# Substitutions in a minibinder against human Mucin-6

The target is human Mucin-6 (MUC6).

Target sequence: GHCSLEGGSFVTTFDARPYRFHGTCTYILLQSPQLPEDGALMAVYDKSGVSHSETSLVAVVYLSRQDKIVISQDEVVTNNGEAKWLPYKTRNITVFRQTSTHLQMATSFGLELVVQLRPIFQAYVTVGPQFRGQTRGLCGNFNGDTTDDFTTSMGIAEGTASLFVDSWRAGNCPAALERETDPCS

Starting binder sequence: GSEELFERAKELIDRAIEAARRGDFEEAKRLLDEAFKLIEEAARRGLDEELIEALRYAAKLVREGIEAGNPKLIRVAKWILMVVYWEVERR

Modelled complex:
Amino acid sequence: GHCSLEGGSFVTTFDARPYRFHGTCTYILLQSPQLPEDGALMAVYDKSGVSHSETSLVAVVYLSRQDKIVISQDEVVTNNGEAKWLPYKTRNITVFRQTSTHLQMATSFGLELVVQLRPIFQAYVTVGPQFRGQTRGLCGNFNGDTTDDFTTSMGIAEGTASLFVDSWRAGNCPAALERETDPCS
Amino acid sequence: GSEELFERAKELIDRAIEAARRGDFEEAKRLLDEAFKLIEEAARRGLDEELIEALRYAAKLVREGIEAGNPKLIRVAKWILMVVYWEVERR
Repeated sequence: GHCSLEGGSFVTTFDARPYRFHGTCTYILLQSPQLPEDGALMAVYDKSGVSHSETSLVAVVYLSRQDKIVISQDEVVTNNGEAKWLPYKTRNITVFRQTSTHLQMATSFGLELVVQLRPIFQAYVTVGPQFRGQTRGLCGNFNGDTTDDFTTSMGIAEGTASLFVDSWRAGNCPAALERETDPCS
Repeated sequence: GSEELFERAKELIDRAIEAARRGDFEEAKRLLDEAFKLIEEAARRGLDEELIEALRYAAKLVREGIEAGNPKLIRVAKWILMVVYWEVERR
């Protein structure tokens, strides 16, 4: 299964359902019982230009009981708050530079993350077949049916991306994206 | 309460990050010292170990960023705080 985070907050789910949103929050991208130790993959979005409605991916975070790996648009990789030189390896996770513009996080539990650092910070999530029907979050539920990929954190299938994305926020977020960033306001 | 100590520690680290970004390293160090005290008090009261450890690491990164003159470490500390906010909501 493949999920992508591209350009101006564009997402394509594991079931190939595309959508776009605007937000300056941390969102749960993927949760699954197949991820060890309560693992979750999260995506951090922030303002990306002079327009107050434009947002883009600025970091990807893998969080579990043992690891808090952050891969940021500044090309810095940390685990549990400590900056790491690449290649970086834990028991189950290896983070390495795939090319001059791409980093890869490979795992023993069927999750693979590729992060494009340049020219635009983008992320590509790949999960093995054991994840089929067992995922939650912005990447959808991986059940082969696009009609319920917008399932909220409460288990409700929504018809719009905005309600779905909002339900997967992690923590308190800044005021709405339409807030003006004009210096005169 | 002990939840109040945790929230105050998060706030102090966030303020220290902003002070460090402005180059006000003396203020950043003062805020970090206070934050470490609150983090250790919250830990003694038995708050979630994983959340406490995350706050410790965020504060450590700000300090290391100041000492090394490395603003990237300070920026990573900010992202760790965002993860801590998510973890609170998750639990």

Every structure and binding outcome here is a computed prediction, and none comes from measurement.

## I80->F/Y85->W/E89->D

The I80->F/Y85->W/E89->D mutant is predicted to bind about as poorly as the starting design, which is the first incumbent. The substitutions place two larger aromatic side chains and a shorter acid on binder helix 4. Neither design docks reliably, so there are no dependable contacts to compare, and the starting design is kept.

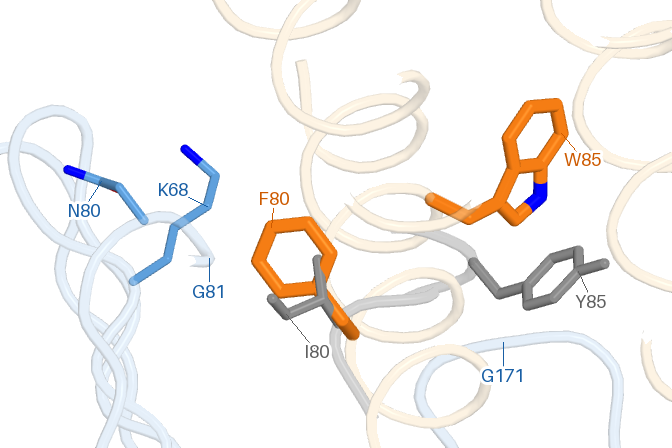
I80->F and Y85->W, with old side chains in gray, new ones in orange, and target K68, N80, G81 and G171 in blue. Dashes in these pictures mark polar contacts in a single prediction; the text follows the consensus of the predictions, so the two can differ.

## E64->Y

Predicted binding under E64->Y remains equally poor. An aromatic ring replaces a carboxylate on binder helix 3, but the binder still has no well-defined position on the target. The substitution is dropped.

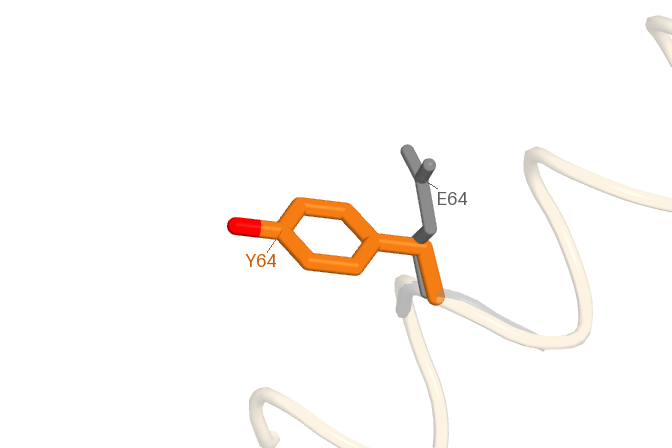
E64->Y, with the old binder laid onto the new pose and no target residue near enough to draw.

## K72->R/V76->H/E89->L

The K72->R/V76->H/E89->L mutant is expected to bind just as poorly as the incumbent. On binder helix 4, it keeps the positive charge at 72, makes 76 larger and more polar, and trades the acid at 89 for a hydrophobic side chain. No credible interface emerges, and the starting design stays.

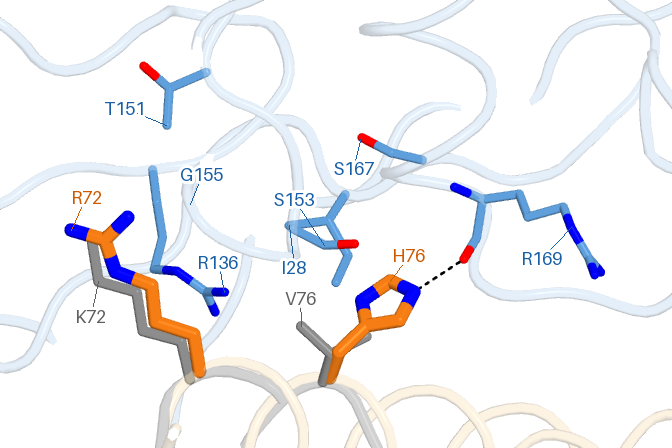
K72->R and V76->H, with the old binder laid onto the new pose, near target residues including I28, R136, S167 and R169.

## W86->F

For W86->F, the computed verdict is an equally poor binder. A smaller ring at this helix 4 position is not enough by itself to settle the binder on the target, and the incumbent is unchanged.

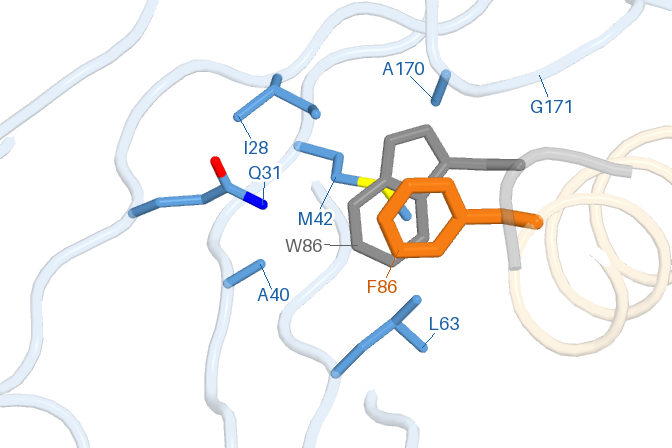
W86->F with target residues including I28, M42, L63 and A170.

## I80->L/M82->Q

Taken together, I80->L/M82->Q are predicted to make the binder hold the target far more tightly than the incumbent does. A defined interface appears where none could be assigned before. On helix 4, binder L80 rests against target K68 and V70, while binder Q82 only grazes target T26 and the stretch from A170 to C173.

Leucine branches farther from the backbone than isoleucine and generally favors helices, so it may fit better against the valine and the aliphatic stem of the lysine. Neither substitution is tested alone, however. Both are carried forward in the new incumbent.

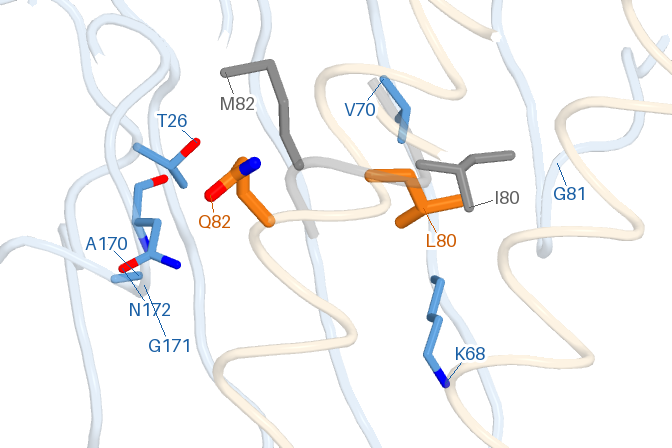
I80->L and M82->Q with target residues including T26, K68, V70 and A170.

## Y57->W/Q82->M/E89->K

Modelled binding under Y57->W/Q82->M/E89->K is severely impaired. In the incumbent, binder Y57 on helix 3 lies against target K68 and N80 and hydrogen bonds to the latter's backbone. Binder Q82 makes only marginal contact, and binder E89 makes none that persists.

The mutant has no reliable pose. Tryptophan may be unable to reproduce the fit and hydrogen bond of tyrosine, but the other substitutions, including a charge reversal, could also contribute. The incumbent stays.

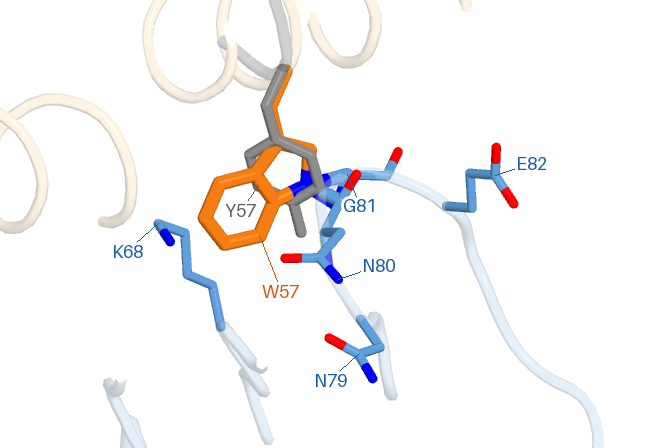
Y57->W, with the old binder laid onto the new pose, beside target K68, N79, N80, G81 and E82.

## R15->T/W86->I/E87->Y

The R15->T/W86->I/E87->Y mutant is predicted to bind far worse. Binder R15 on helix 1 has no lasting target contact in the incumbent, whereas binder W86 covers target I28, M42 and A170, and binder E87 leans on target L63.

After the substitutions, the docking becomes uncertain. Removing a broad ring from the hydrophobic patch while adding one next door may spoil the fit, although the effects cannot be separated. None is retained.

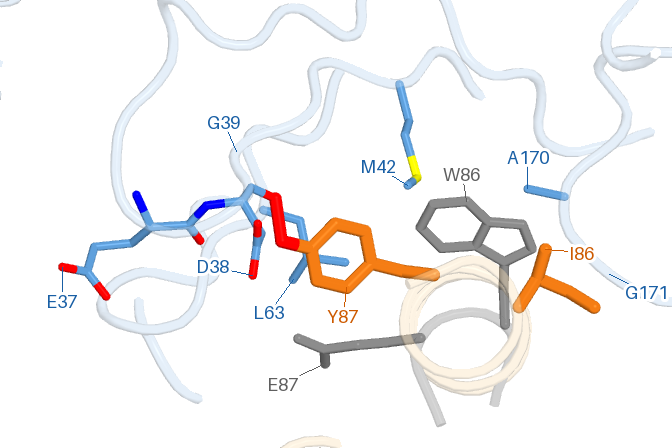
W86->I and E87->Y with target residues including D38, M42, L63 and A170.

## E18->V/W79->I/L80->K/W86->I

For E18->V/W79->I/L80->K/W86->I, the computed verdict is an impaired binder. Binder W79 spans target V44, V58, A59 and S72, of which isoleucine reaches only V58 and A59. Lysine at binder position 80 gives up the leucine's contacts with target K68 and V70. Binder I86 keeps target M42 and A170 but exchanges I28 for T26.

The binder also shifts. Its V18 meets target L177, where the glutamate had no steady partner, and its D14 meets target P174. Binder K10 hydrogen bonds to the backbone of target N172, and binder R21 forms a salt bridge with target D46. Meanwhile, binder Y57 leaves target K68, and binder K72 leaves target D74 and V76. The new contacts apparently fail to repay the lost packing, and the incumbent stands.

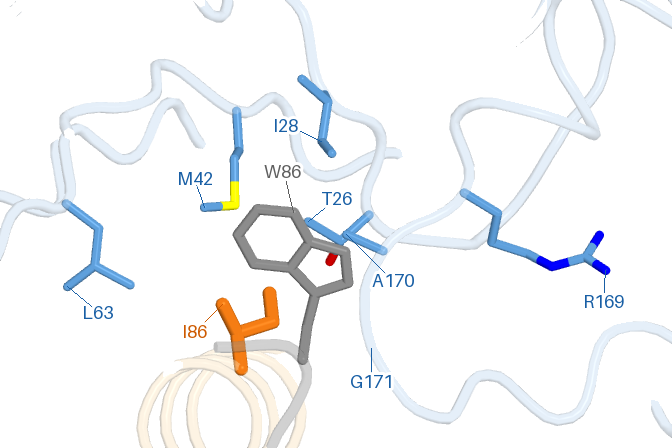
W86->I with target residues including T26, I28, M42 and A170.

## Q82->M/Y85->W/W86->F/E89->D

Taken as a whole, the Q82->M/Y85->W/W86->F/E89->D mutant is expected to bind more tightly than the incumbent. Binder F86 covers target I28, M42 and A170 as tryptophan did, suggesting that the smaller ring suffices. Binder M82 only brushes target C25, T26, A170 and C173, and binder positions 85 and 89 have no stable contact before or after.

Elsewhere, binder Y57 gains a hydrogen bond to target N80, whose backbone it bonded before, and binder W79 reaches target V70. Against this, binder V84 loses target K68, and binder E64 approaches the like-charged target E82. No single substitution can be credited, and all four enter the new incumbent.

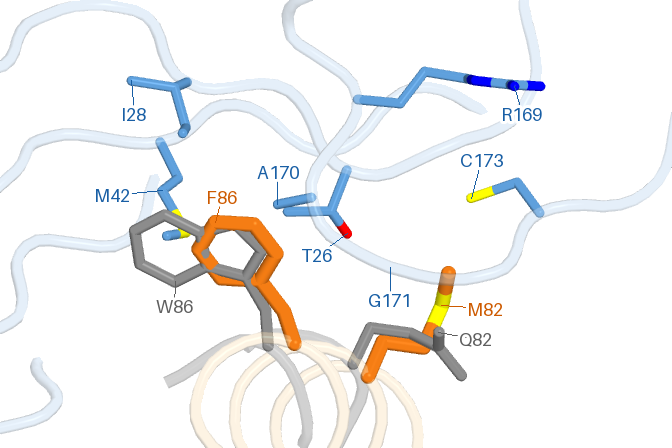
W86->F and Q82->M with target residues including T26, I28, M42, A170 and C173.

## Y57->W/F86->W

Predicted binding under Y57->W/F86->W is greatly impaired. The incumbent's Y57 touches target K68 and hydrogen bonds to target N80, while its F86 sits on target I28, M42 and A170. With tryptophan at both positions, the binder cannot be placed reliably.

An earlier incumbent docks with W86, and both mutants carrying Y57->W lose their pose. This casts suspicion on position 57 without isolating it. Neither substitution is kept.

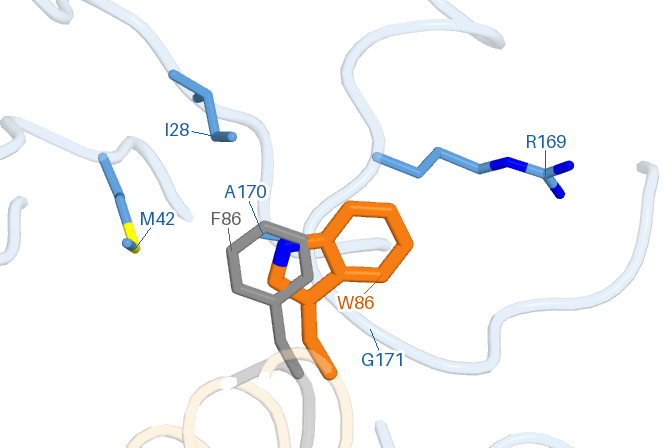
F86->W with target I28, M42, R169, A170 and G171.

## L73->W/F86->W

The L73->W/F86->W mutant is modelled to bind far worse. In the incumbent, binder L73 on helix 4 skims target V76, T78, G81 and A83, and binder F86 occupies its hydrophobic patch. The mutant has no defined interface. There may be too little room for tryptophan at 73, though the larger ring at 86 could share the blame. The incumbent is retained.

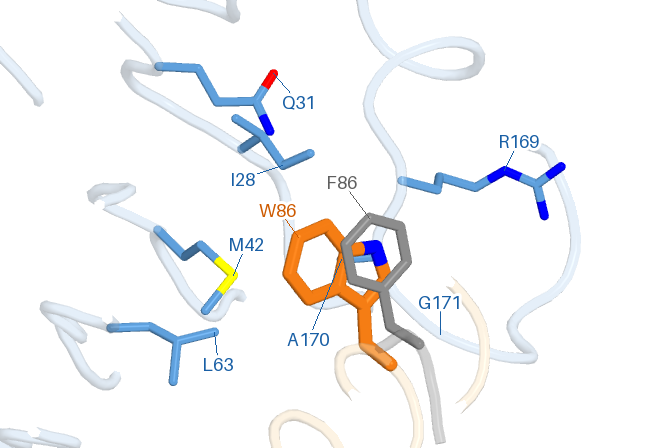
F86->W with target residues including I28, Q31, M42, L63 and A170.

## R75->F

For R75->F, the computed verdict is a severely impaired binder. Binder R75 on helix 4 forms a salt bridge with D74 in a target loop. Phenylalanine cannot pair with that carboxylate, and the mutant no longer docks convincingly. This lone substitution suggests that the charge pair helps locate the helix, and arginine stays.

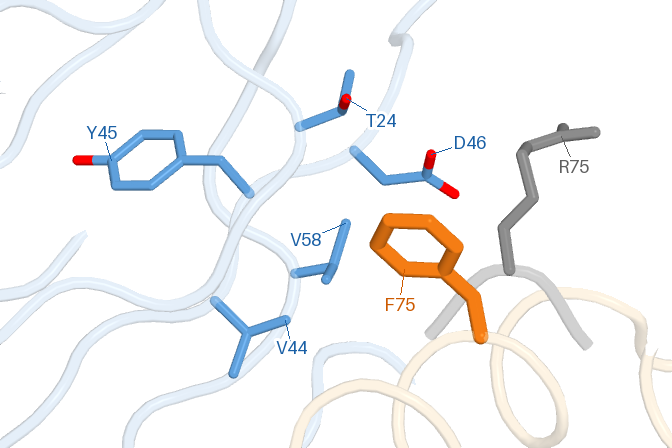
R75->F, with the old binder laid onto the new pose, near target T24, V44, Y45, D46 and V58.

## K78->R/M82->V

Taken as a pair, K78->R/M82->V are predicted to give far tighter binding than the incumbent's. Neither lysine nor arginine at binder position 78 holds a steady target contact. Binder V82 lightly touches target T26 and A170, without the methionine's glancing contacts with target C25 and C173. The contacts do not explain so large a gain. Both helix 4 substitutions pass into the new incumbent.

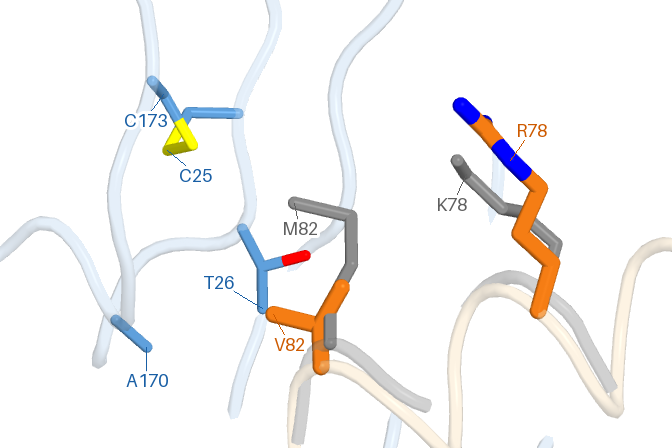
M82->V and K78->R with target C25, T26, A170 and C173.

## E87->F

Computed binding under E87->F is greatly impaired. Binder E87 lies against target L63 and forms a salt bridge with target K68. Phenylalanine keeps target L63 and adds target M42, but forfeits the bridge.

Binder V83 also gains target M42, yet both it and binder L80 lose target K68, and binder R90 comes close to the like-charged target R136. The glutamate may hold the target lysine where other binder residues can pack against it, a role that extra hydrophobic contact does not seem to replace. The incumbent stays.

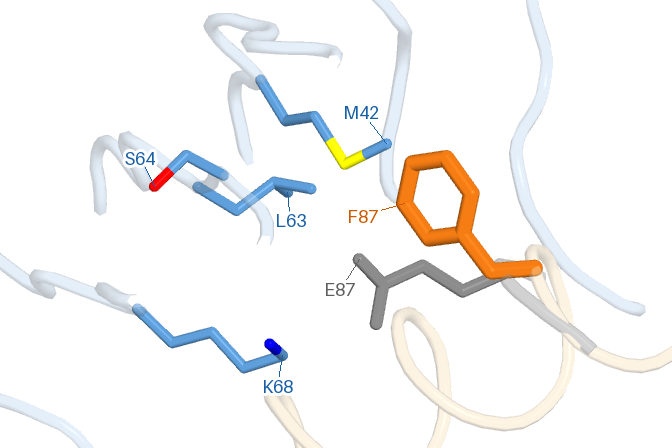
E87->F with target M42, L63, S64 and K68.

## The resulting design: K78->R/I80->L/M82->V/Y85->W/W86->F/E89->D

The best design overall is the incumbent established by K78->R/M82->V. Its interface is modelled with confidence, and it is predicted to bind far better than the starting design.

Final binder sequence: GSEELFERAKELIDRAIEAARRGDFEEAKRLLDEAFKLIEEAARRGLDEELIEALRYAAKLVREGIEAGNPKLIRVARWLLVVVWFEVDRR

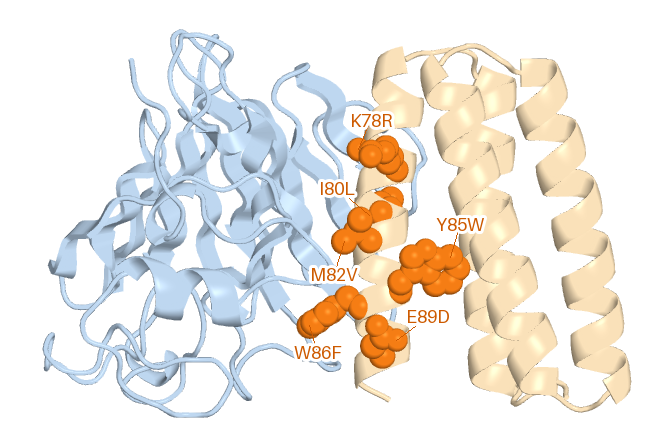
The whole final complex, with the target in pale blue, the binder in pale orange, and side chains that differ from the start as orange spheres.

The predictions favor a binder that lays the hydrophobic face of helix 4 across the target's strands. Aliphatic side chains cover one part: binder V76 meets target V70 and T78, binder L80 meets target K68 and V70, and binder V83 meets target L63 and K68. Aromatic rings cover the broader patches, with binder W79 on target V44, V58, A59 and S72, and binder F86 on target I28, M42 and A170.

Around this face, they favor complementary polar groups: arginine at binder position 75 for target D74, glutamate at 87 for target K68, and tyrosine at 57 for target N80. Binder K72 adds packing against target D74 and V76. Binder R78 and V82 are favored together, despite making little contact.

The predictions most clearly disfavor replacing either salt-bridging residue with phenylalanine. On the weaker evidence of combined substitutions, they also disfavor tryptophan at binder position 57 or 73, isoleucine in place of the rings at 79 and 86, and lysine at 80.